# Shaping a nanobody against an IDEAL domain-containing protein

The target is an IDEAL domain-containing protein from Bacillales, or possibly one domain of it. The site spans an acidic loop, the helix that follows it and a nearby strand, placing carboxylates beside hydrophobic side chains.

Target sequence: MYVRLHKYHSEKFALCIKTDVIENFLIINMNCTKLSTLVFTKELSGSSIIIRGINANLQGNYAYDSADAFMEINLIEIDFPDNSDGDLEDEILKIAQKISNEFLWKIDLRE

Starting nanobody: QVQLQESGGGLVQPGGSLRLSCAASGTDLDRNRTGWYRQAPGKERELVASISKSAIILYAESVEGRFTISRDNVKNTLYLQMNSLKPEDTAMYYCRDRYTNSWGQGTQVTVSS

Predicted starting complex, target first:
């Protein structure tokens, strides 16, 4: 089973959002379940997705083993199952659109 | 057997236009994300434009405003309209279908005076 990854980030990783702000948005507006600081899950179309908030450098790099709580983030990563049908991706893109509209972020699909 | 056949490439002057087509057989292009990638000599293959099952479109920054992706589900064909072409757009252009994880063989675009 392949896992797909979408990245949503501020332009050039330049602008950050306070952790409290993004966590409240994901919980309240997006109805996500918090697993730990900056780590959330959501059930979509029978699949579980994982949403993580990250503070990346200007090149988009970060330490993967991030036990540290960031006080602000500039990157959201969403991991989801790689289904042959595109329905799950479409649901995730609806979430991403709401995030982008709220915070003026861009989508970066890893391929 | 899945086949993706690209066409429409060629030699064009800077500022010119080309329209690429990707005709699909053995798959339906409206079941998952489909897109155009390009690879210039000595460079890695990069995303140019893609369109999701529900028609949400992504463009590389270098082509946004100049290129337009579209998909005709009746003809089962993916298109890339390329306007205001620059020498930097010179590359082999490939069609990809995520539903079958298939690639075409590519069509060459060369922008040169």

All structures and outcomes here come from computational prediction, judged at the interface, and none is measured. Numbering runs sequentially along each chain and follows no antibody scheme.

## CDR3 and the target's carboxylates

Trial 1 makes the swap R98K. Binder Arg98 forms salt bridges with target Asp82 and Glu111, but also rests against the target's like-charged Arg4. With R98K, the predicted affinity for the target rises. Lys98 pairs with target Asp82 and Glu89, while binder Arg33 picks up Glu111. Neither now crowds Arg4, so relief of repulsion is a likely reason. The swap is carried forward.

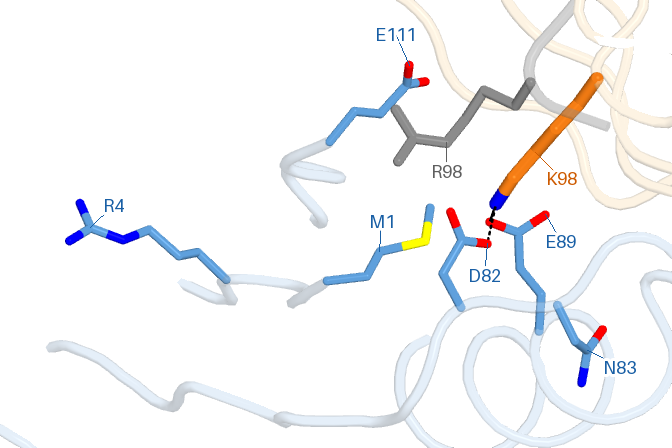
R98K near target Arg4, Asp82, Glu89 and Glu111, with the old side chain gray, the new one orange and target residues blue. Dashes in these pictures mark polar contacts in a single prediction; the text counts only contacts that most of the models share.

## The CDR loops along the helix

Trial 2 combines R31Y, I56S and R96Y. Binder Arg31 grazes the target's acidic loop, Ile56 lies against target Leu93 and Lys94, and Arg96 pairs with target Glu111. It would seem that these swaps leave predicted affinity far lower. No reliable binding pose emerges. Losing a hydrophobic contact and a salt bridge together could explain this.

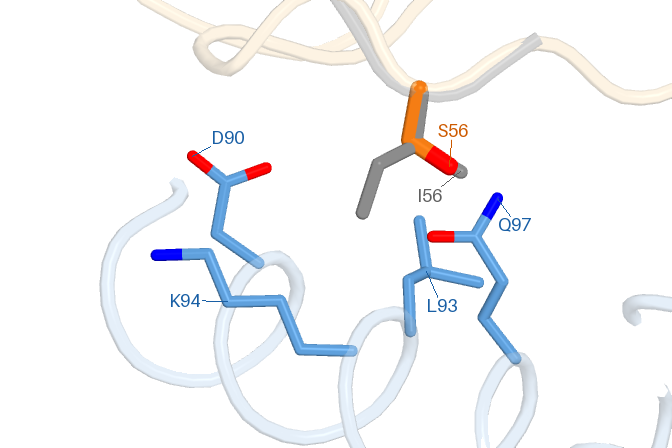
I56S, laid onto the earlier design's pose, beside target Leu93 and Lys94.

Trial 3 pairs R33L with S54G. Binder Arg33 bridges to target Glu89 and Glu111 and leans on Leu109, while binder Ser54 hydrogen-bonds to target Asp90 through both backbone and side chain. The prediction is a much poorer binder than the running best. Leu33 only brushes target Glu89, Leu93 and Leu109, whereas Gly54 keeps the backbone bond. The unreplaced salt bridges are a plausible cost.

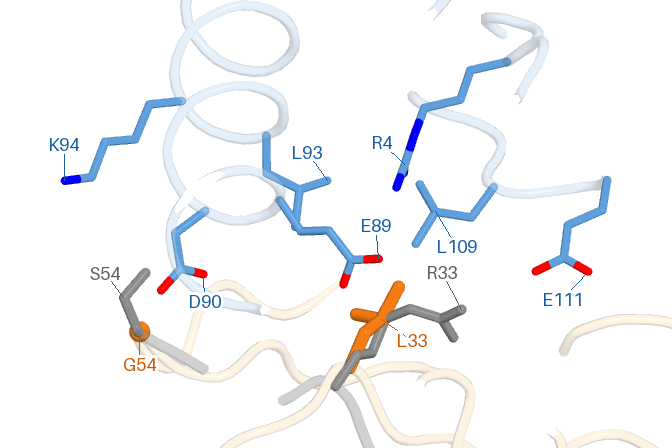
R33L and S54G with target Glu89, Asp90, Leu109 and Glu111.

Trial 4 changes CDR2 with K53I, I56V and Y59I. Binder Lys53 pairs with target Asp87 and hydrogen-bonds to Asp85 and Asp90. Binder Ile56 covers target Leu93 and Lys94, and binder Tyr59 has no lasting contact. Carrying these swaps, the binder is severely impaired in predicted binding. It cannot be placed with confidence, perhaps because isoleucine at 53 offers the acidic patch no charge partner.

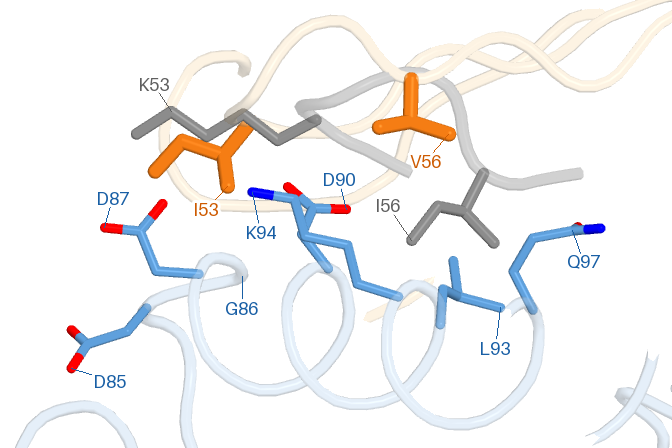
K53I and I56V with target Asp85, Asp87, Asp90 and Leu93.

Trial 5 makes S54G and A55G. Binder Ser54 bonds to target Asp90, while binder Ala55 has no stable partner. With the two glycines, modelled affinity rises. Gly54 retains the backbone bond, Gly55 stays unengaged, and binder Arg33 loses its bridge to target Glu111. The contacts do not explain the gain, though glycines may let the turn adopt a less strained shape. Both swaps join Lys98 in the running best.

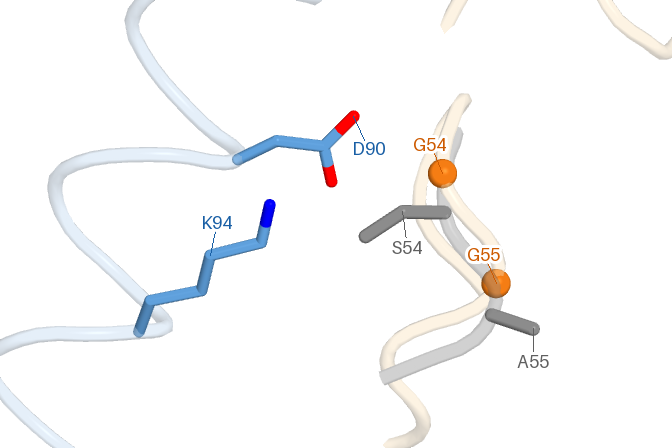
S54G and A55G near target Asp90 and Lys94.

## CDR1 opposite target Glu89

Trial 6 combines R31K and R33L. Binder Arg31 has no persistent contact, while Arg33 lies against target Leu109 and forms a salt bridge with Glu89. The pair would seem to leave computed affinity far lower. Lys31 skims target Gly86, and Leu33 touches Glu89 without pairing its charge. A new contact from binder Leu47 to target Leu109 apparently cannot compensate.

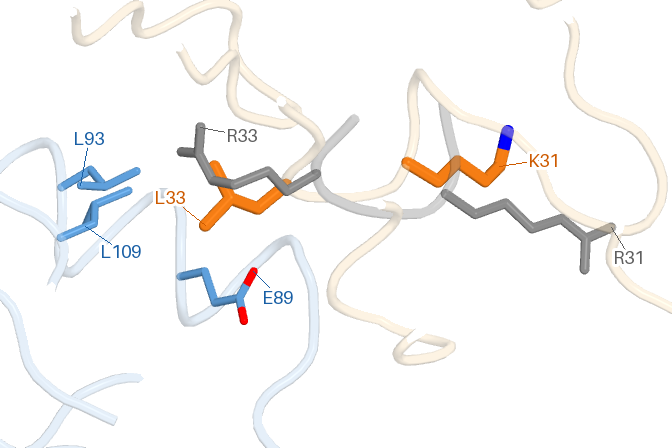
R33L and R31K with target Glu89, Leu93 and Leu109.

Trial 7 couples D30N with R33L. Binder Asp30 has no steady partner, and Arg33 holds target Glu89 and Leu109. These swaps are expected to give a far poorer binder than the running best. Asn30 gains nothing and Leu33 makes only glancing contacts, so suspicion falls on the recurring leucine.

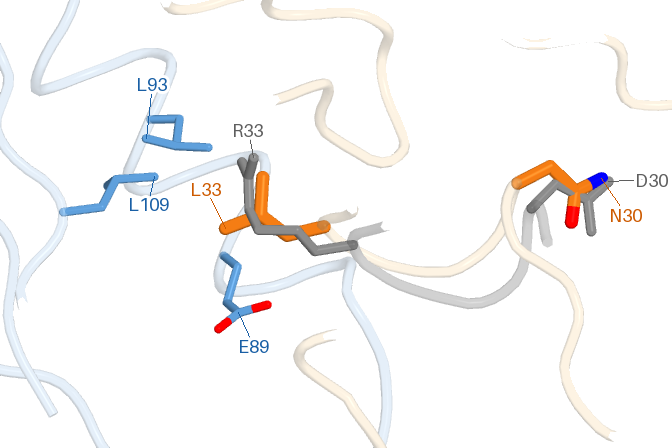
R33L and D30N with target Glu89, Leu93 and Leu109.

Trial 8 makes R33L alone, replacing the same partner of target Glu89 and Leu109. Relative to the running best, the binder is greatly impaired in modelled binding. Leu33 again scarcely reaches target Glu89, Leu93 and Leu109. This swap suffices for the loss in this background, probably because nothing replaces arginine's polar bond to Glu89.

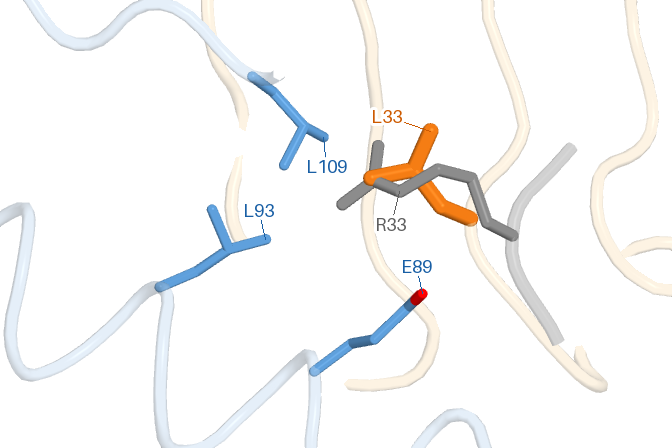
R33L beside target Glu89, Leu93 and Leu109.

Trial 9, R33D, reverses the charge of the binder residue that pairs with target Glu89. With R33D, predicted affinity falls steeply. The model finds no dependable pose. Aspartate likely replaces attraction with repulsion, and may be too short to reach target Leu109.

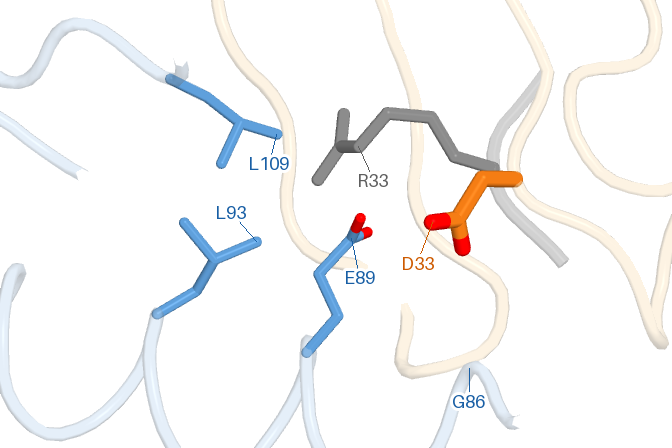
R33D, laid onto the earlier design's pose, near target Gly86, Glu89 and Leu109.

## Around target Asp82, Asp90 and Glu111

Trial 10 makes S52L in CDR2, where binder Ser52 hydrogen-bonds to target Asp90. It would seem that S52L leaves expected affinity much lower. No convincing complex is predicted. Leucine lacks the hydroxyl, and its bulk probably crowds the carboxylate.

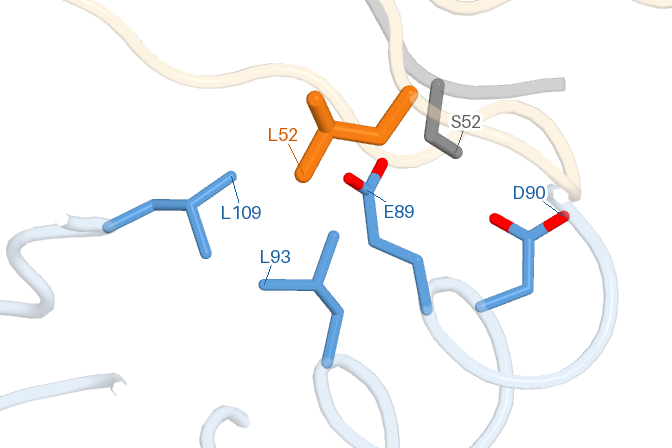
S52L, laid onto the earlier design's pose, near target Glu89, Asp90 and Leu93.

Trial 11 brings together R33K, G54N and K98R. In the binder, Arg33 pairs with target Glu89, Gly54 bonds to target Asp90, and Lys98 bridges target Asp82 and Glu89. The computed result is a far poorer binder than the running best. Its placement is uncertain even though every charge is conserved, which suggests that side-chain shape matters too.

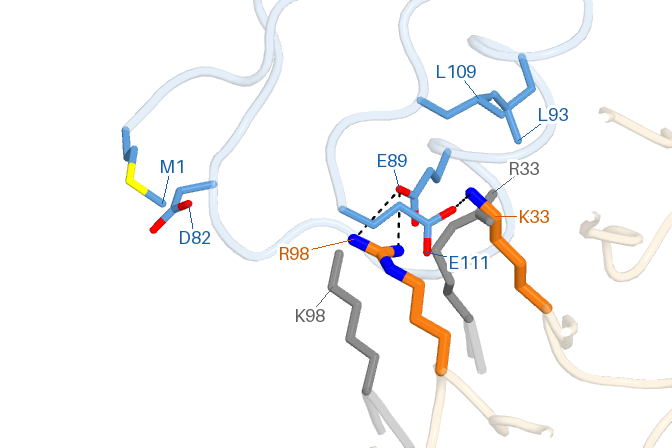
K98R and R33K with target Asp82, Glu89 and Glu111.

Trial 12 makes K98Q, changing the binder lysine that sits between target Asp82 and Glu89. Carrying K98Q, the binder is strongly impaired in predicted binding. It has no well-defined pose. Glutamine can hydrogen-bond but cannot form salt bridges, so the positive charge appears important here.

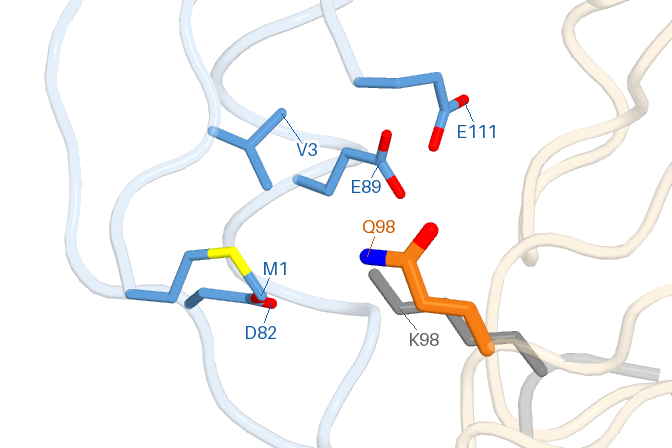
K98Q with target Met1, Asp82 and Glu89.

Trial 13 pairs G54N with R96Q. The backbone of binder Gly54 bonds to target Asp90, and binder Arg96 bridges to target Glu111. With both swaps, computed affinity drops sharply. No trustworthy pose is available to inspect. The lost charge, a disturbed CDR2 turn or both could be responsible.

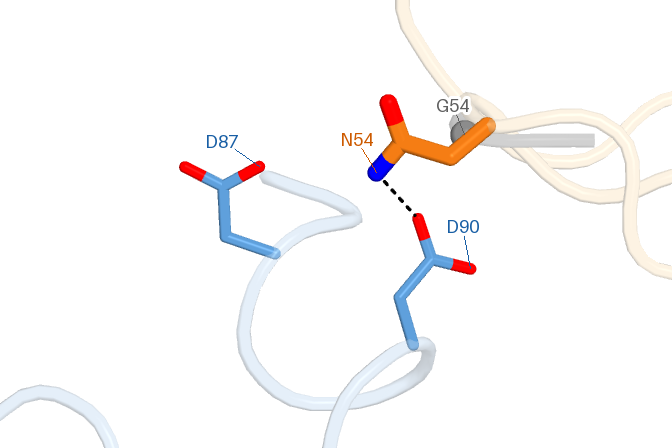
G54N near target Asp87 and Asp90.

Trial 14 makes S52R and R96Y, replacing the binder's partners for target Asp90 and Glu111, respectively. These would seem to leave modelled affinity far lower. The docking is again unresolved. Arginine might complement Asp90 in charge yet fail to fit a serine's space, although the change at 96 could equally be the cause.

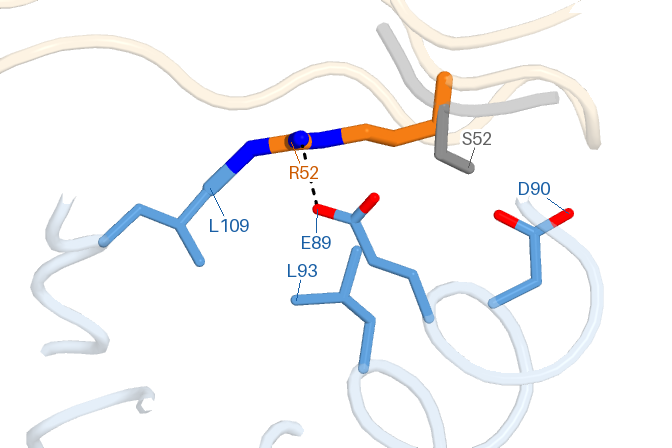
S52R near target Glu89, Asp90 and Leu93.

## CDR1 between the acidic loop and the strand

Trial 15 makes R33H, where binder Arg33 contacts target Glu89 and Leu109. Histidine here is predicted to make a much poorer binder than the running best. No clear pose results. Shorter and mostly uncharged at neutral pH, histidine probably cannot sustain the salt bridge.

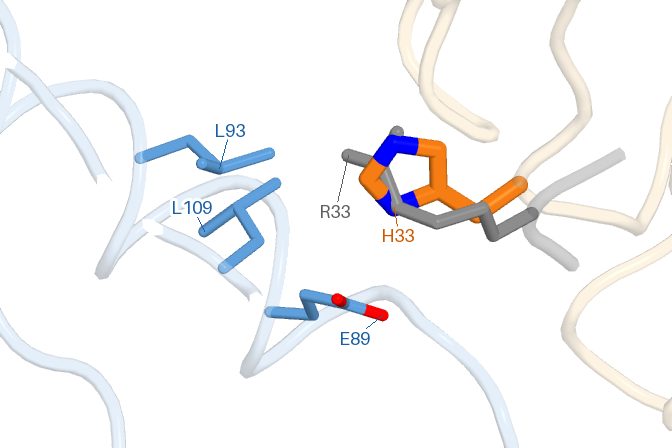
R33H beside target Glu89, Leu93 and Leu109.

Trial 16 combines N32R, I56L and R96Y. Binder Asn32 bonds to the backbone of target Ser84, Ile56 rests on target Leu93 and Gln97, and Arg96 pairs with target Glu111. Carrying all three, the binder is heavily impaired in computed binding. Arg32 reaches target Asp82, Asn83 and Ser84, Leu56 covers target Leu93 and Lys94, and Tyr96 hydrogen-bonds to Glu111. However, salt bridges from binder Lys98 to target Glu89 and from binder Glu64 to target Lys106 disappear. The new contacts may be worth less than those displaced.

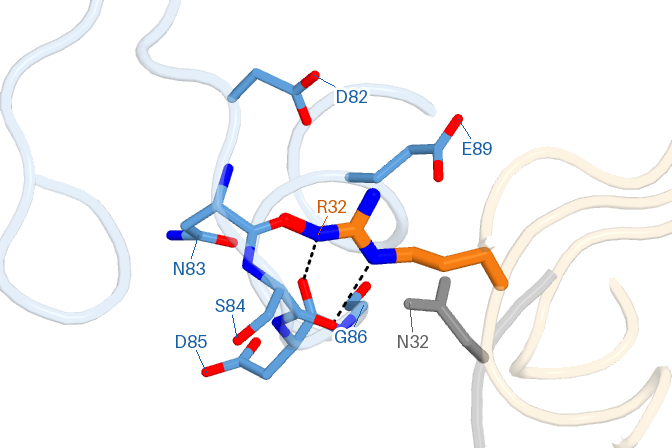
N32R with target Asp82, Asn83, Ser84 and Glu89.

Trial 17 combines N32Q, R33L and T100S. Binder Asn32 bonds to the backbone of target Ser84, Arg33 holds target Glu89 and Leu109, and binder Thr100 has no regular contact. With these swaps, predicted affinity rises, and all three enter the running best.

Gln32 keeps the Ser84 bond, lies against target Asp85 and hydrogen-bonds to Glu89. Leu33 now settles against Glu89 and Leu109 and bonds to Glu89 through its backbone. Binder Tyr37 and Leu47 meet target Glu111 and Leu109, while binder Ser100 stays unengaged. The longer glutamine plausibly supplies the polar partner that Glu89 lost in earlier Leu33 variants, though no trial isolates it. A swap that is costly alone can thus belong to a favorable combination.

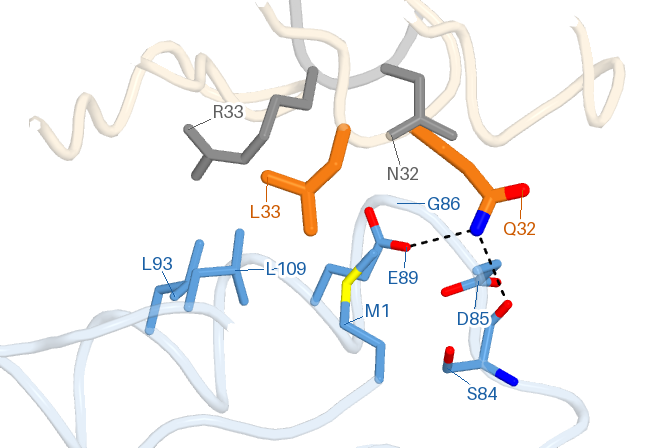
R33L and N32Q with target Ser84, Asp85, Glu89 and Leu109.

Trial 18 makes Q32H and L33R. Binder Gln32 engages target Ser84, Asp85 and Glu89, and binder Leu33 sits on target Glu89 and Leu109. It would seem that the pair leaves predicted affinity far lower. Arg33 regains salt bridges to target Glu89 and Glu111, but His32 merely rests on Asp85, and binder Tyr37 and Leu47 lose their contacts. The restored charge apparently cannot replace that network.

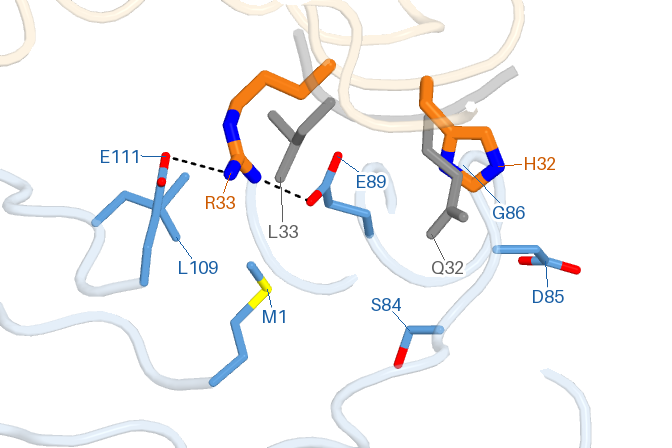
L33R and Q32H with target Asp85, Glu89, Leu109 and Glu111.

Trial 19 makes Q32E and G54S. Binder Gln32 hydrogen-bonds to target Ser84 and Glu89, and binder Gly54 to target Asp90. The expected result is a far poorer binder than the running best. Ser54 adds a side-chain bond to Asp90, but Glu32 loses both of glutamine's bonds and puts a negative charge beside Glu89. Trading a hydrogen-bond donor for repulsion is the likelier cause.

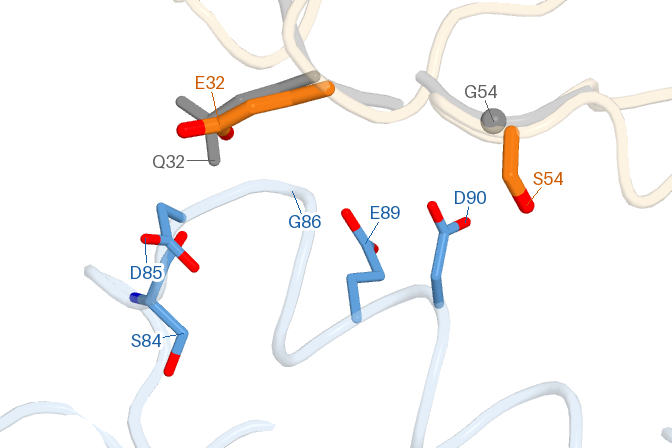
Q32E and G54S with target Ser84, Glu89 and Asp90.

## The whole interface

The overall best design comes from trial 17. It carries N32Q, R33L, S54G, A55G, R98K and T100S, and is predicted to bind far better than the start, with a confidently modelled interface.

Final nanobody: QVQLQESGGGLVQPGGSLRLSCAASGTDLDRQLTGWYRQAPGKERELVASISKGGIILYAESVEGRFTISRDNVKNTLYLQMNSLKPEDTAMYYCRDKYSNSWGQGTQVTVSS

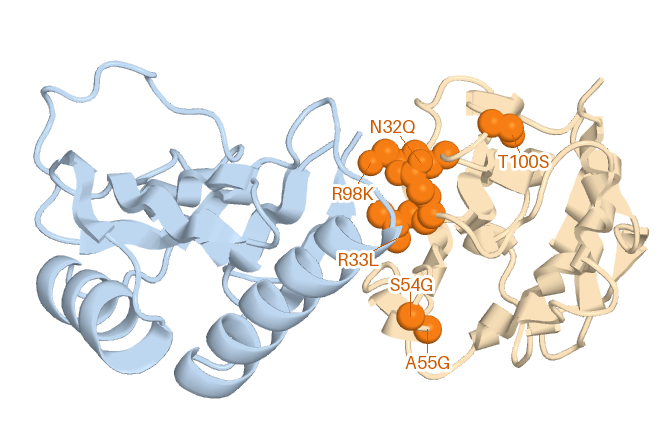
The final complex, with the target pale blue, the binder pale orange and side chains that differ from the start as orange spheres.

The predictions favor a binder that gives the target's carboxylates well-fitted partners. Position 98 prefers lysine to arginine or glutamine near target Glu89, and position 52 prefers serine to leucine against target Asp90. Binder Lys53 and Arg96 supply positive charges for target Asp87 and Glu111, and glycines suit the turn at 54 and 55, though these four positions are tested only in combinations.

In CDR1, the favored pairing is an amide donor, Gln32, for target Glu89, beside a hydrophobic Leu33 on target Leu109. Further nonpolar contact comes from binder Ile56 on target Leu93, and from binder Leu47 and Leu58 on the target's strand.

The predictions argue against acidic residues at binder positions 32 and 33, bulk at 52, and loss of the positive charges at 98 and probably 53 and 96. They also disfavor removing binder Arg33 unless a neighbor takes over its polar contact with target Glu89.